The target is a cobalamin biosynthesis protein from Cyanophyceae, the cyanobacteria. Its binding site combines a strand whose backbone is open to hydrogen bonding with neighbouring helices that carry both nonpolar and charged side chains. All structures and binding effects described here are computed, not measured.

Target sequence: MPSHSRVLWIGIGCKRGTTREMLETAITEVLQKNHLAIEEVAGIATIDTKVNEVGLIELCRDRNLPLKTYPAEILRTISVPNPSNIVAEVGTPSVAEAAALCAANLPHAKAHQQSHQLLIPKQIFYSAVTVAVVQTQQQI

Starting binder, a 113-residue nanobody: QVQLVESGGGLVQPGRSLRLSCAASGYDIEGFLAAWYRQAPGKQRELVASIGGSGYTNYADSVKGRFTISRDNGKNTVYLQMNSLKPEDTAVYYCNVGVGNYWGQGTQVTVSS

Computed backbone of the complex, before any changes:
């Protein structure tokens, strides 16, 4: 990647009242485990209802990370690579994956194209935080 | 260059209204979370209201029913309508668009009889 581009969108799903510290730990673990740097992150994406999650807002503010939000009806239209987690045991939605795909401008990618764009499928932390990472493609 | 400019503050009597504006230039606010914060003297800055990319809103308990956040992406501007103002609302008000990217100088709101 030329010139230190910020090309990663981090999608977040979380339970109501999830703390800033839990969110930061989850994001940091995903990035470190996958050898990704925070400097490569363009921003964080989530569902519109998370505008009331103080922990998420504070994290984004303190880390200088842009936050984009999307309505549920848009997120429902996104085809995510692993909706099958055959069992949604805790009812965890694919908000994280869908939001990251929306922010990366990949909302209508066909199933085959989606599997190549989702860099890190959802990772679940503390039964409370879902993290996914999508890499944007530069226009040619 | 990227700028956020808050305006619309002033000195008003309790029970009156003010409308704050936050005009962004140098980038497009569409899709980004926007928020208003306030900071009273000797207090920590607190979140007052937020609005998502599609217009979904949330408010601090202390302002629910009195304040309304809105956005006009075509004018690249975020608003805070403040009704039924109380002395406790006295503060410098700051907007933030994109959360964590930028703070303006703020606009002073003073509610006093």
């Amino acid at each position: 990647m030329p010139s230190h581009s910020r090309v990663l969108w981090i999608g977040i799903g979380c339970k109501r009242g999830t703390t800033r510290e839990m969110l930061e730990t989850a994001i940091t673990e995903v990035l470190q485990k996958n050898h990704l740097a925070i400097e490569e992150v363009a921003g964080i994406a989530t569902i519109d209802t998370k505008v009331n999650e103080v922990g998420l807002i504070e994290l984004c503010r303190d880390r200088n990370l842009p936050l984009k939000t999307y309505p549920a009806e848009i997120l429902r239209t996104i085809s995510v690579p692993n909706p099958s987690n055959i069992v949604a045991e805790v009812g965890t939605p694919s908000v994280a994956e869908a939001a990251a795909l929306c922010a990366a401008n990949l909302p209508h990618a066909k199933a085959h194209q989606q599997s190549h764009q989702l860099l890190i499928p959802k990772q679940i932390f503390y039964s409370a935080v879902t993290v996914a990472v999508v890499q944007t493609q530069q226009q040619i | 260059q990227v700028q956020l400019v808050e305006s619309g503050g002033g000195l008003v009597q309790p029970g009156r209204s003010l409308r704050l504006s936050c005009a962004a230039s140098g980038y497009d606010i569409e899709g980004f979370l926007a928020a208003w914060y306030r900071q009273a003297p000797g207090k920590q800055r607190e979140l007052v209201a937020s609005i998502g990319g599609s217009g979904y809103t949330n408010y601090a308990d202390s302002v629910k029913g009195r304040f309304t956040i809105s956005r006009d992406n075509g004018k690249n501007t975020v608003y805070l309508q403040m009704n039924s103002l109380k002395p406790e609302d006295t503060a410098v008000y700051y907007c933030n668009v994109g959360v964590g990217n930028y703070w303006g100088q703020g606009t002073q709101v003073t509610v006093s009889s």

Numbering runs sequentially along each chain and follows no antibody scheme. At the start, binder Gly31 pairs its backbone with target Thr69, while binder Leu33 and Gly98 do the same with target Leu67. The binder's CDR2 loop lies against target Asp48, Thr49, Val51 and Asn52, and binder Val99 and Trp103 meet target Arg61.

## Variant 1: positions 32, 33 and 56

If we introduce Phe32→Asn + Leu33→Phe + Tyr56→Phe, the prediction is looser binding. In the starting design, binder Phe32 rests on target Pro66 and Lys68, Leu33 sits among target Val51, Ile57 and Leu67, and Tyr56 covers target Asp48, Thr49 and Val51. The variant cannot be placed reliably on the target. Losing a ring at 32 or crowding position 33 could be responsible, but the effects cannot be separated. The starting sequence remains the working design.

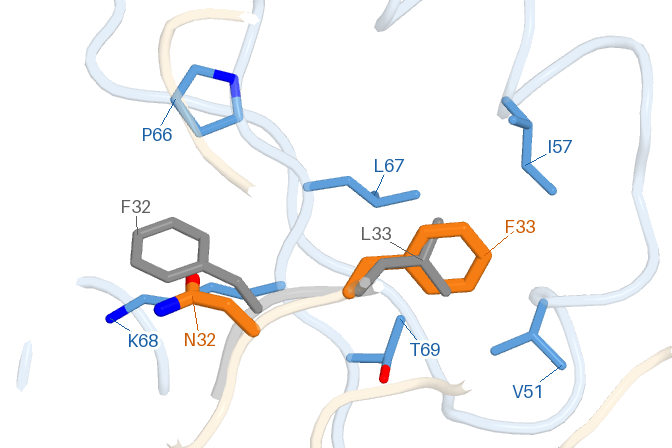
Leu33→Phe and Phe32→Asn are laid onto the earlier design's pose, with old side chains in gray, new ones in orange, and target Val51, Ile57 and Pro66 through Thr69 in blue. Throughout, dashed lines are the polar contacts of just the one model drawn; the text counts only contacts that most of the models share.

## Variant 2: positions 58 and 100

Here Asn58→Leu + Gly100→Asn is examined. Predicted binding is diminished, and the pair is dropped. Binder Asn58 lies against target Val51 and Asn52, while Gly100 only grazes target Cys60, Arg61 and Asn64. No dependable complex emerges for the variant. Leucine may suit the partly polar surroundings less well, or CDR3 may need glycine's flexibility.

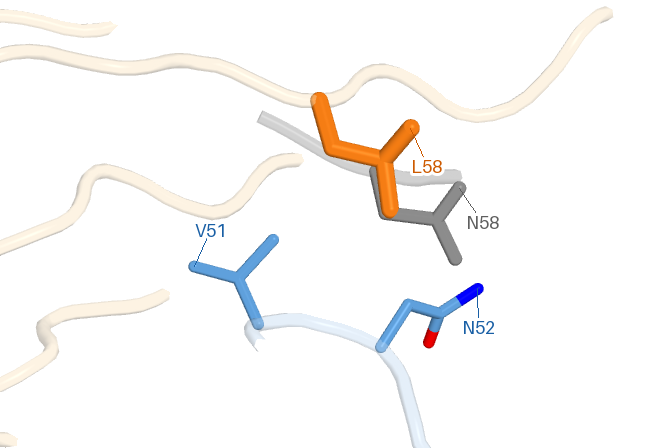
Asn58→Leu is shown beside target Val51 and Asn52.

## Variant 3: positions 33 and 101

If Leu33→Ile + Asn101→Gly were made, binding would be expected to improve. Binder Ile33 keeps leucine's contacts with target Val51 and Leu67, including the backbone hydrogen bond, but gives up target Ile57. Binder position 101 loses its marginal contact with target Asn64. These changes do not explain the gain, although isoleucine's preference for extended backbones may help the strand pairing. Both substitutions enter the working design.

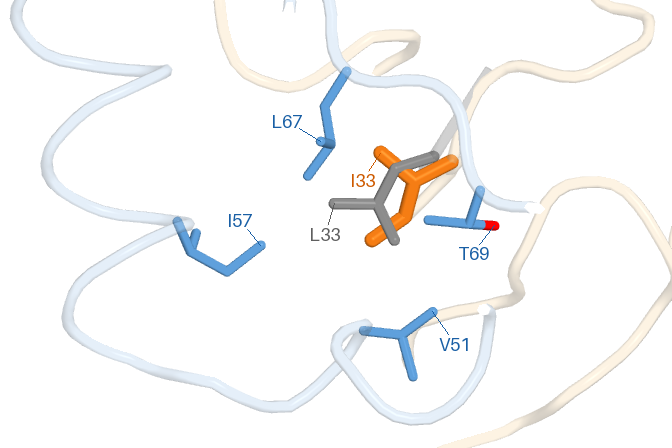
Leu33→Ile is shown with target Val51, Ile57, Leu67 and Thr69.

## Variant 4: positions 32 and 99

For the Phe32→Gly + Val99→Asp variant, the computed affinity declines sharply. In the working design, binder Phe32 touches target Trp9, Pro66 and Lys68, and Val99 nestles against target Ile57, Cys60, Arg61 and Leu67. The variant has no trustworthy bound structure. Plausibly, glycine strips away packing surface, while aspartate brings a charge into a patch that is largely nonpolar despite the arginine. Neither is kept.

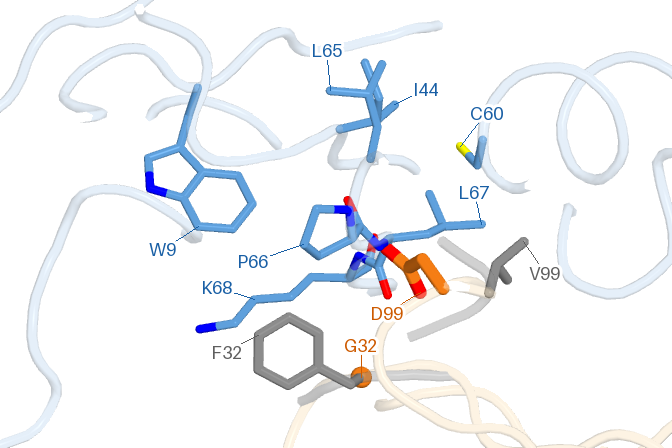
Val99→Asp and Phe32→Gly are overlaid on the earlier pose, near target residues including Trp9, Cys60, Pro66, Leu67 and Lys68.

## Variant 5: position 32

Phe32→Tyr, taken alone, improves modelled binding to the target. Tyrosine lies against the same target residues as phenylalanine: Trp9, Pro66 and Lys68. The gain belongs to the added hydroxyl, yet no new hydrogen bond accounts for it. A ring with a polar tip may simply suit a partly exposed spot beside a lysine. Tyr32 is carried forward.

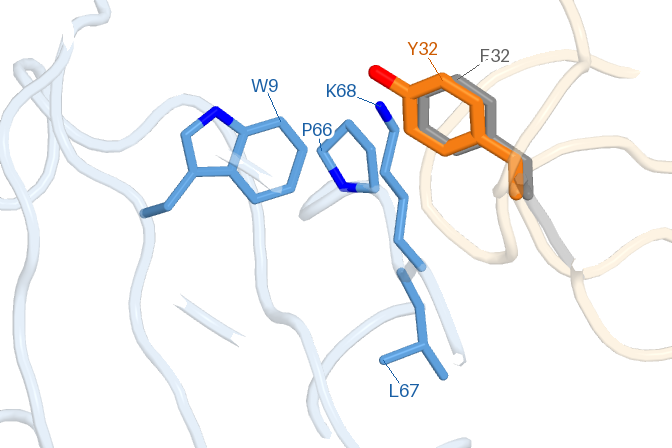
Phe32→Tyr is shown with target Trp9, Pro66, Leu67 and Lys68.

## Variant 6: positions 55 and 98

Variant Gly55→His + Gly98→Trp, modelled against the target, shows a loss in affinity. Binder position 55 stays peripheral, brushing target Asp48 and now Glu73. Binder Trp98 gains contact with target Leu65 and Pro66 but loses the backbone hydrogen bond that glycine makes to target Leu67. The new packing may not repay that loss, though histidine could also contribute. The working design stands.

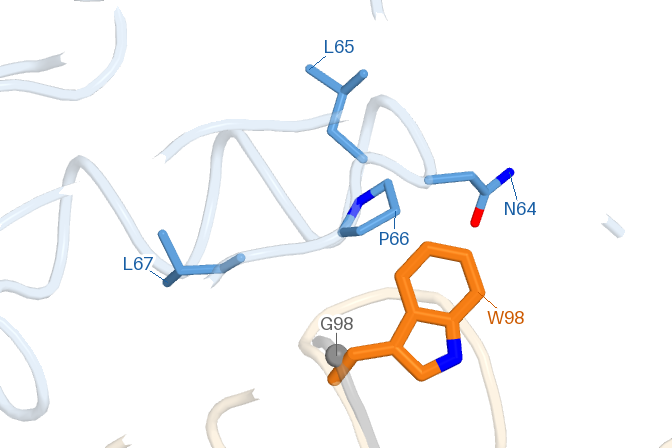
Gly98→Trp is shown alongside target Asn64, Leu65, Pro66 and Leu67.

## Variant 7: position 51

If we introduce Ile51→Val, predicted binding stays about the same. With either side chain, binder residue 51 hardly reaches the target's own Val51, so removing a methyl group probably changes little at the interface. The working design retains isoleucine.

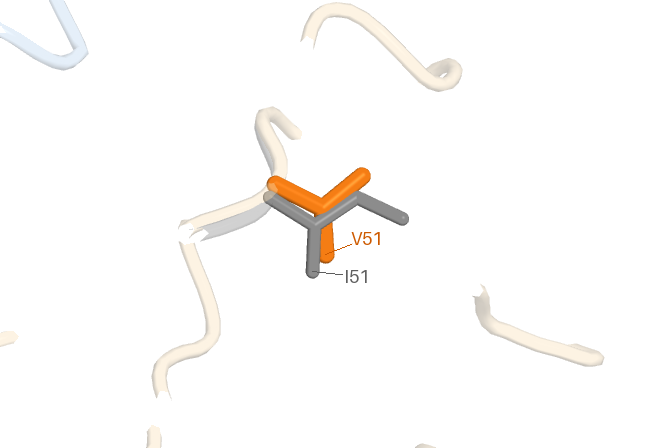
Ile51→Val is shown with no target residue close enough to be drawn.

## Variant 8: positions 33 and 58

Here Ile33→Phe + Asn58→Leu is examined. Computed binding is greatly diminished, and both are discarded. Binder Ile33 fits against target Val51 and Leu67 while bonding to the latter's backbone, and Asn58 touches target Asn52. The variant's placement is uncertain, but a bulky ring at 33 could push the paired backbones apart. Each substitution has appeared in an earlier losing combination, though neither has been isolated.

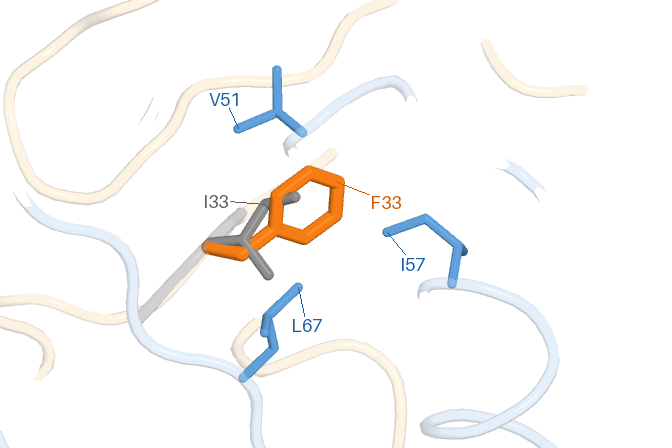
Ile33→Phe is shown among target Val51, Ile57 and Leu67.

## Variant 9: positions 56 and 98

If Tyr56→Phe + Gly98→Arg were made, binding would be expected to suffer badly. Binder Tyr56 covers target Asp48, Thr49 and Val51, and Gly98 bonds to the backbone of target Leu67. With no reliable complex for the variant, the cause is conjectural: phenylalanine removes a polar group near an aspartate, and arginine may bring positive charge close to target Arg61. The working design is unchanged.

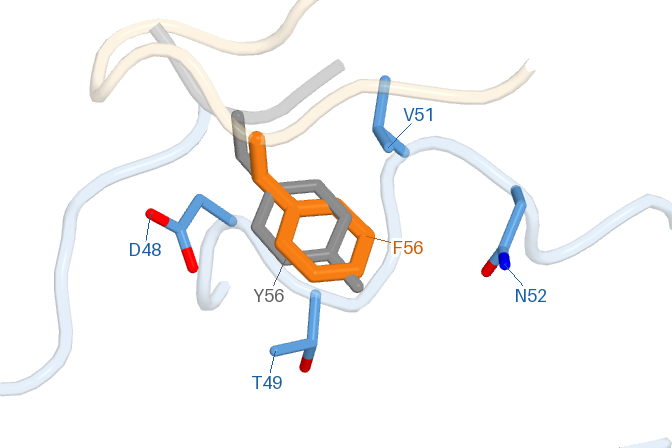
Tyr56→Phe is shown with target Asp48, Thr49, Val51 and Asn52.

## Variant 10: positions 54, 56 and 101

For the Ser54→Gly + Tyr56→Ser + Gly101→Asn variant, the predicted affinity improves. Binder position 54 gives up contact with target Pro71, and position 56 leaves target Thr49 while still touching Asp48 and Val51. In exchange, the backbones of binder Gly54, Gly55 and Ser56 all form hydrogen bonds to target Asp48, as does the serine hydroxyl. Smaller residues seem to let the loop curl around the carboxylate, a good acceptor for backbone amides.

Elsewhere, the restored binder Asn101 skims target Asn64, and binder Tyr32 loses contact with target Trp9. The new hydrogen bonds are the likeliest source of the gain, but all three substitutions arrive together, and all are adopted.

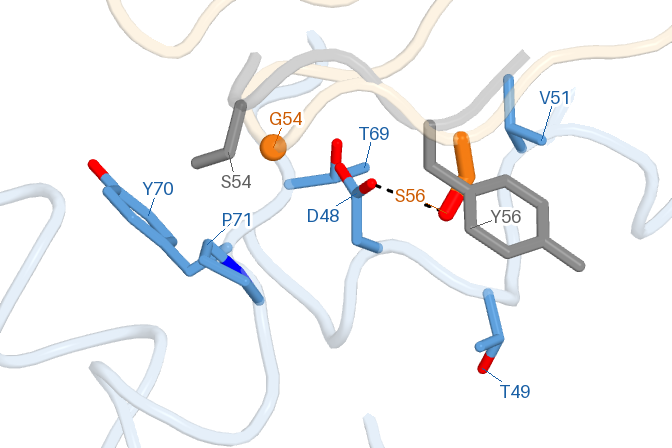
Tyr56→Ser and Ser54→Gly are shown with target Asp48, Thr49, Val51 and Thr69 through Pro71.

## Variant 11: positions 32, 52 and 57

Tyr32→Val + Gly52→Glu + Thr57→Ile, taken together, severely impairs modelled binding and is set aside. No convincing bound arrangement is found. Valine removes the binder ring that rests on target Pro66 and Lys68. Binder Gly52 lies just within reach of target Asp48, Val51 and Thr69, so glutamate might crowd the site and repel the aspartate. Binder Thr57 only grazes target Val51, offering little clue to its role.

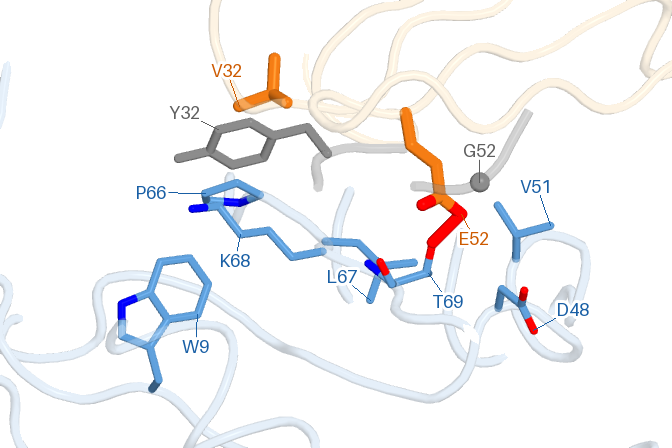
Tyr32→Val and Gly52→Glu are shown with target Trp9, Asp48, Val51 and Pro66 through Thr69.

## Variant 12: positions 32, 57 and 58

Variant Tyr32→Gly + Thr57→Val + Asn58→Ala, computed against the target, shows a large loss in affinity. It yields no credible complex. The substitutions remove the binder ring that covers target Pro66 and Lys68 and trim the side chain that meets target Asn52, while position 57 has little contact to lose. Reduced packing is a reasonable inference, and the working design stays as it is.

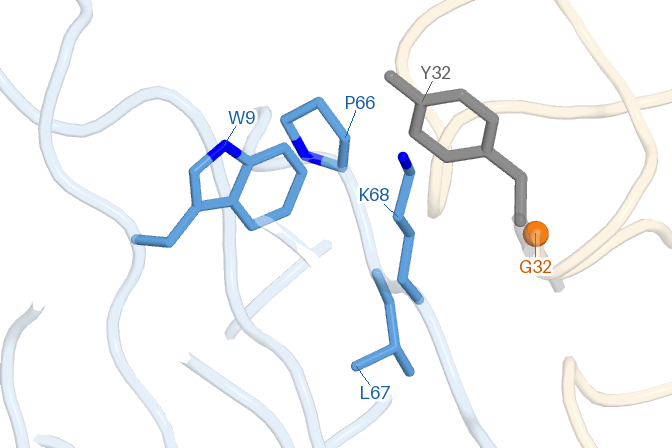
Tyr32→Gly is superimposed on the earlier pose beside target Trp9, Pro66, Leu67 and Lys68.

## Variant 13: positions 32 and 33

If we introduce Tyr32→Phe + Ile33→Pro, the prediction is far looser binding. The variant's position on the target is unresolved. Phenylalanine reverses the gain of variant 5 beside target Pro66 and Lys68. Proline lacks an amide hydrogen and restricts the backbone, so it probably disrupts the pairing of binder residue 33 with target Leu67. Neither is carried forward.

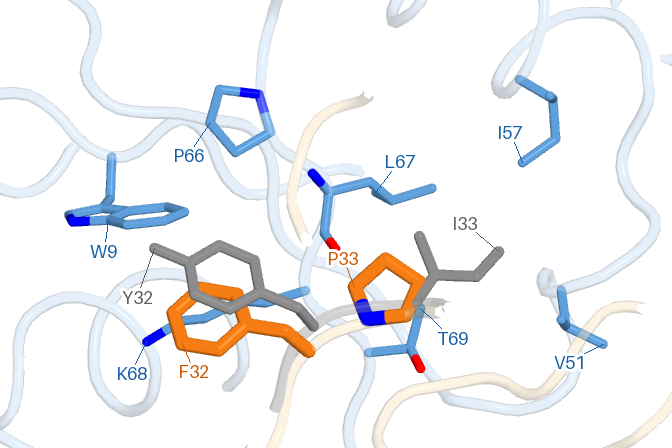
Tyr32→Phe and Ile33→Pro are laid onto the earlier pose with target Trp9, Val51, Ile57 and Pro66 through Thr69.

## Variant 14: positions 50 and 98

Here Ser50→Leu + Gly98→Phe is examined. Predicted binding is enhanced. Binder Ser50 by now scarcely meets target Val51, whereas Leu50 reaches target Ile57. Binder Phe98 settles against target Ile57, Cys60, Arg61 and Leu67 and, unlike the earlier tryptophan, preserves the backbone hydrogen bond to Leu67.

Around them, binder Tyr32 regains target Trp9, Ile33 adds target Thr69, and Asn58 bonds to the backbone of target Val51. Binder Val99 loses target Cys60 and Arg61, and binder Tyr37 loses a hydrogen bond to that arginine. Better coverage of the nonpolar patch seems to outweigh these costs, and both substitutions join the working design.

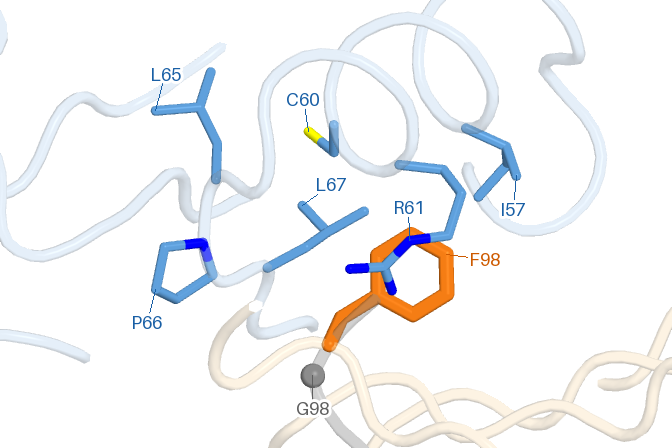
Gly98→Phe is shown with target Ile57, Cys60, Arg61 and Leu65 through Leu67.

## Variant 15: positions 33 and 53

If Ile33→Phe + Gly53→Ser were made, binding would be expected to weaken greatly. Binder Ile33 is flanked by target Val51, Leu67 and Thr69, and the Gly53 backbone bonds to target Asp48 and Thr69. The variant cannot be positioned with confidence, but both spots may lack room for a larger residue. The pair is dropped.

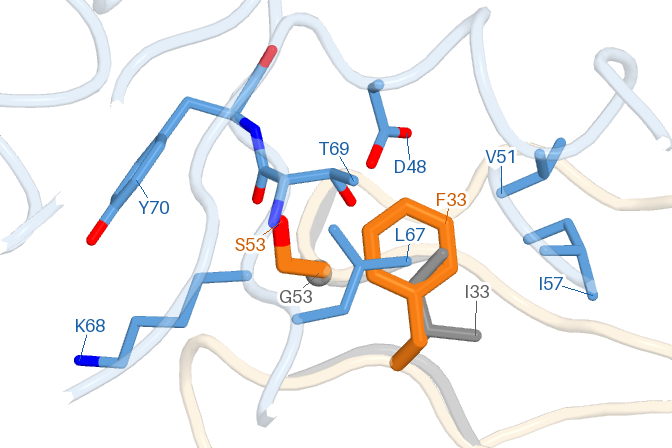
Ile33→Phe and Gly53→Ser are shown with target Asp48, Val51, Ile57 and Leu67 through Tyr70.

## Variant 16: position 58

For the Asn58→Tyr variant, the computed affinity holds roughly steady. Tyrosine keeps the contact with target Asn52 but loses asparagine's packing and hydrogen bond with target Val51. Those interactions appear dispensable, or else the larger ring compensates. Asn58 stays in the working design.

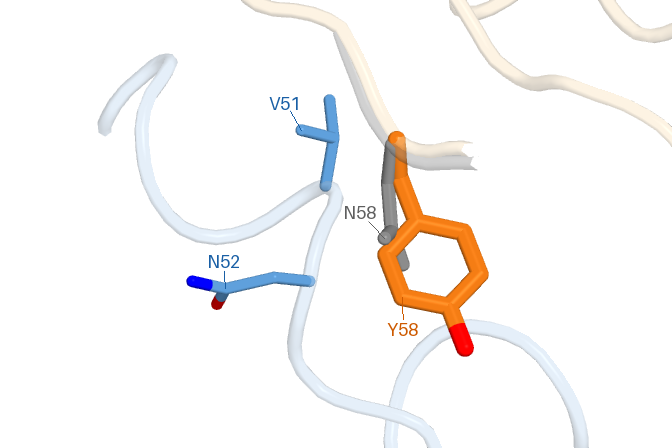
Asn58→Tyr is shown next to target Val51 and Asn52.

## Variant 17: positions 32, 54 and 57

Tyr32→Phe + Gly54→Asp + Thr57→Pro, taken together, strongly impairs predicted binding and is not adopted. No dependable complex results. Binder position 32 again loses its hydroxyl beside target Trp9, Pro66 and Lys68. Binder Gly54 bonds to target Asp48, so aspartate there could set like charges together, while proline at the peripheral position 57 might distort CDR2.

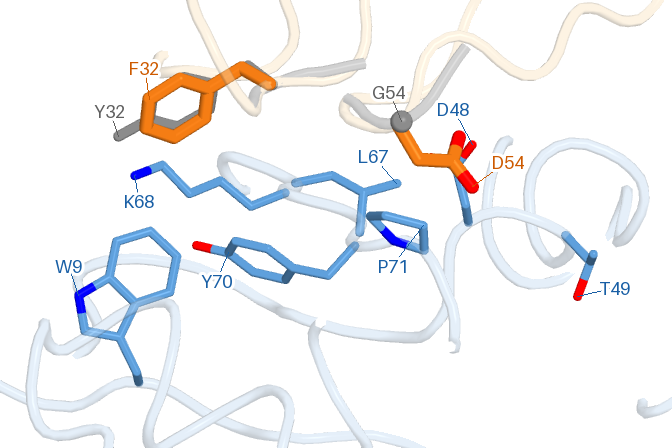
Tyr32→Phe and Gly54→Asp are shown with target residues including Trp9, Asp48, Thr49, Lys68 and Pro71.

## The final design and what the target favors

The best design overall is variant 14, predicted to bind far better than the start through a confidently modelled interface. It carries Phe32→Tyr + Leu33→Ile + Ser50→Leu + Ser54→Gly + Tyr56→Ser + Gly98→Phe, with position 101 back at its original asparagine.

Final sequence: QVQLVESGGGLVQPGRSLRLSCAASGYDIEGYIAAWYRQAPGKQRELVALIGGGGSTNYADSVKGRFTISRDNGKNTVYLQMNSLKPEDTAVYYCNVFVGNYWGQGTQVTVSS

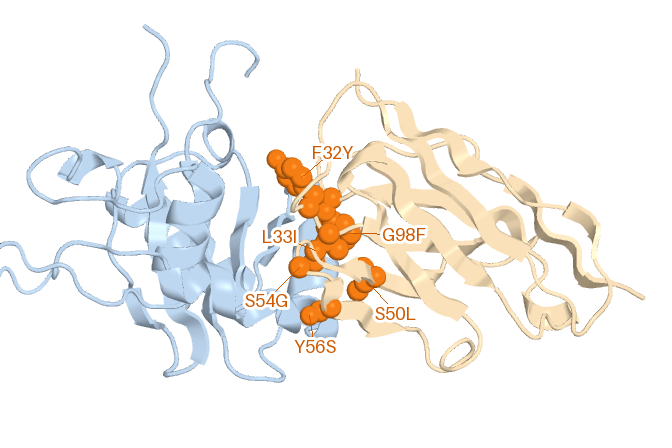
The whole final complex is shown with the target in pale blue, the binder in pale orange and the side chains that differ from the start as orange spheres.

The predictions favor a binder that pairs its backbone with the target strand, through position 31 to target Thr69 and positions 33 and 98 to target Leu67. Around that pairing they favor tyrosine at 32, the only gain traced to a single substitution, and an aliphatic residue such as isoleucine at 33. Leucine at 50 and phenylalanine at 98 together cover the nonpolar patch around target Ile57.

Target Asp48 is best met by a compact binder loop, with glycines at 53 to 55 and serine at 56 supplying hydrogen bonds. At the other side of the site, binder Asn96 and Gly100 bond to target Arg61, binder Trp103 rests against it, and binder Asn101 meets target Asn64. The binder tolerates valine at 51 and tyrosine at 58.

The predictions disfavor losing the ring at 32, phenylalanine or proline at 33, acidic residues at 52, 54 or 99, and tryptophan or arginine at 98. Serine at 53, phenylalanine at 56 and leucine at 58 also appear only in losing variants. All of these warnings come from combined substitutions, so each is less certain alone.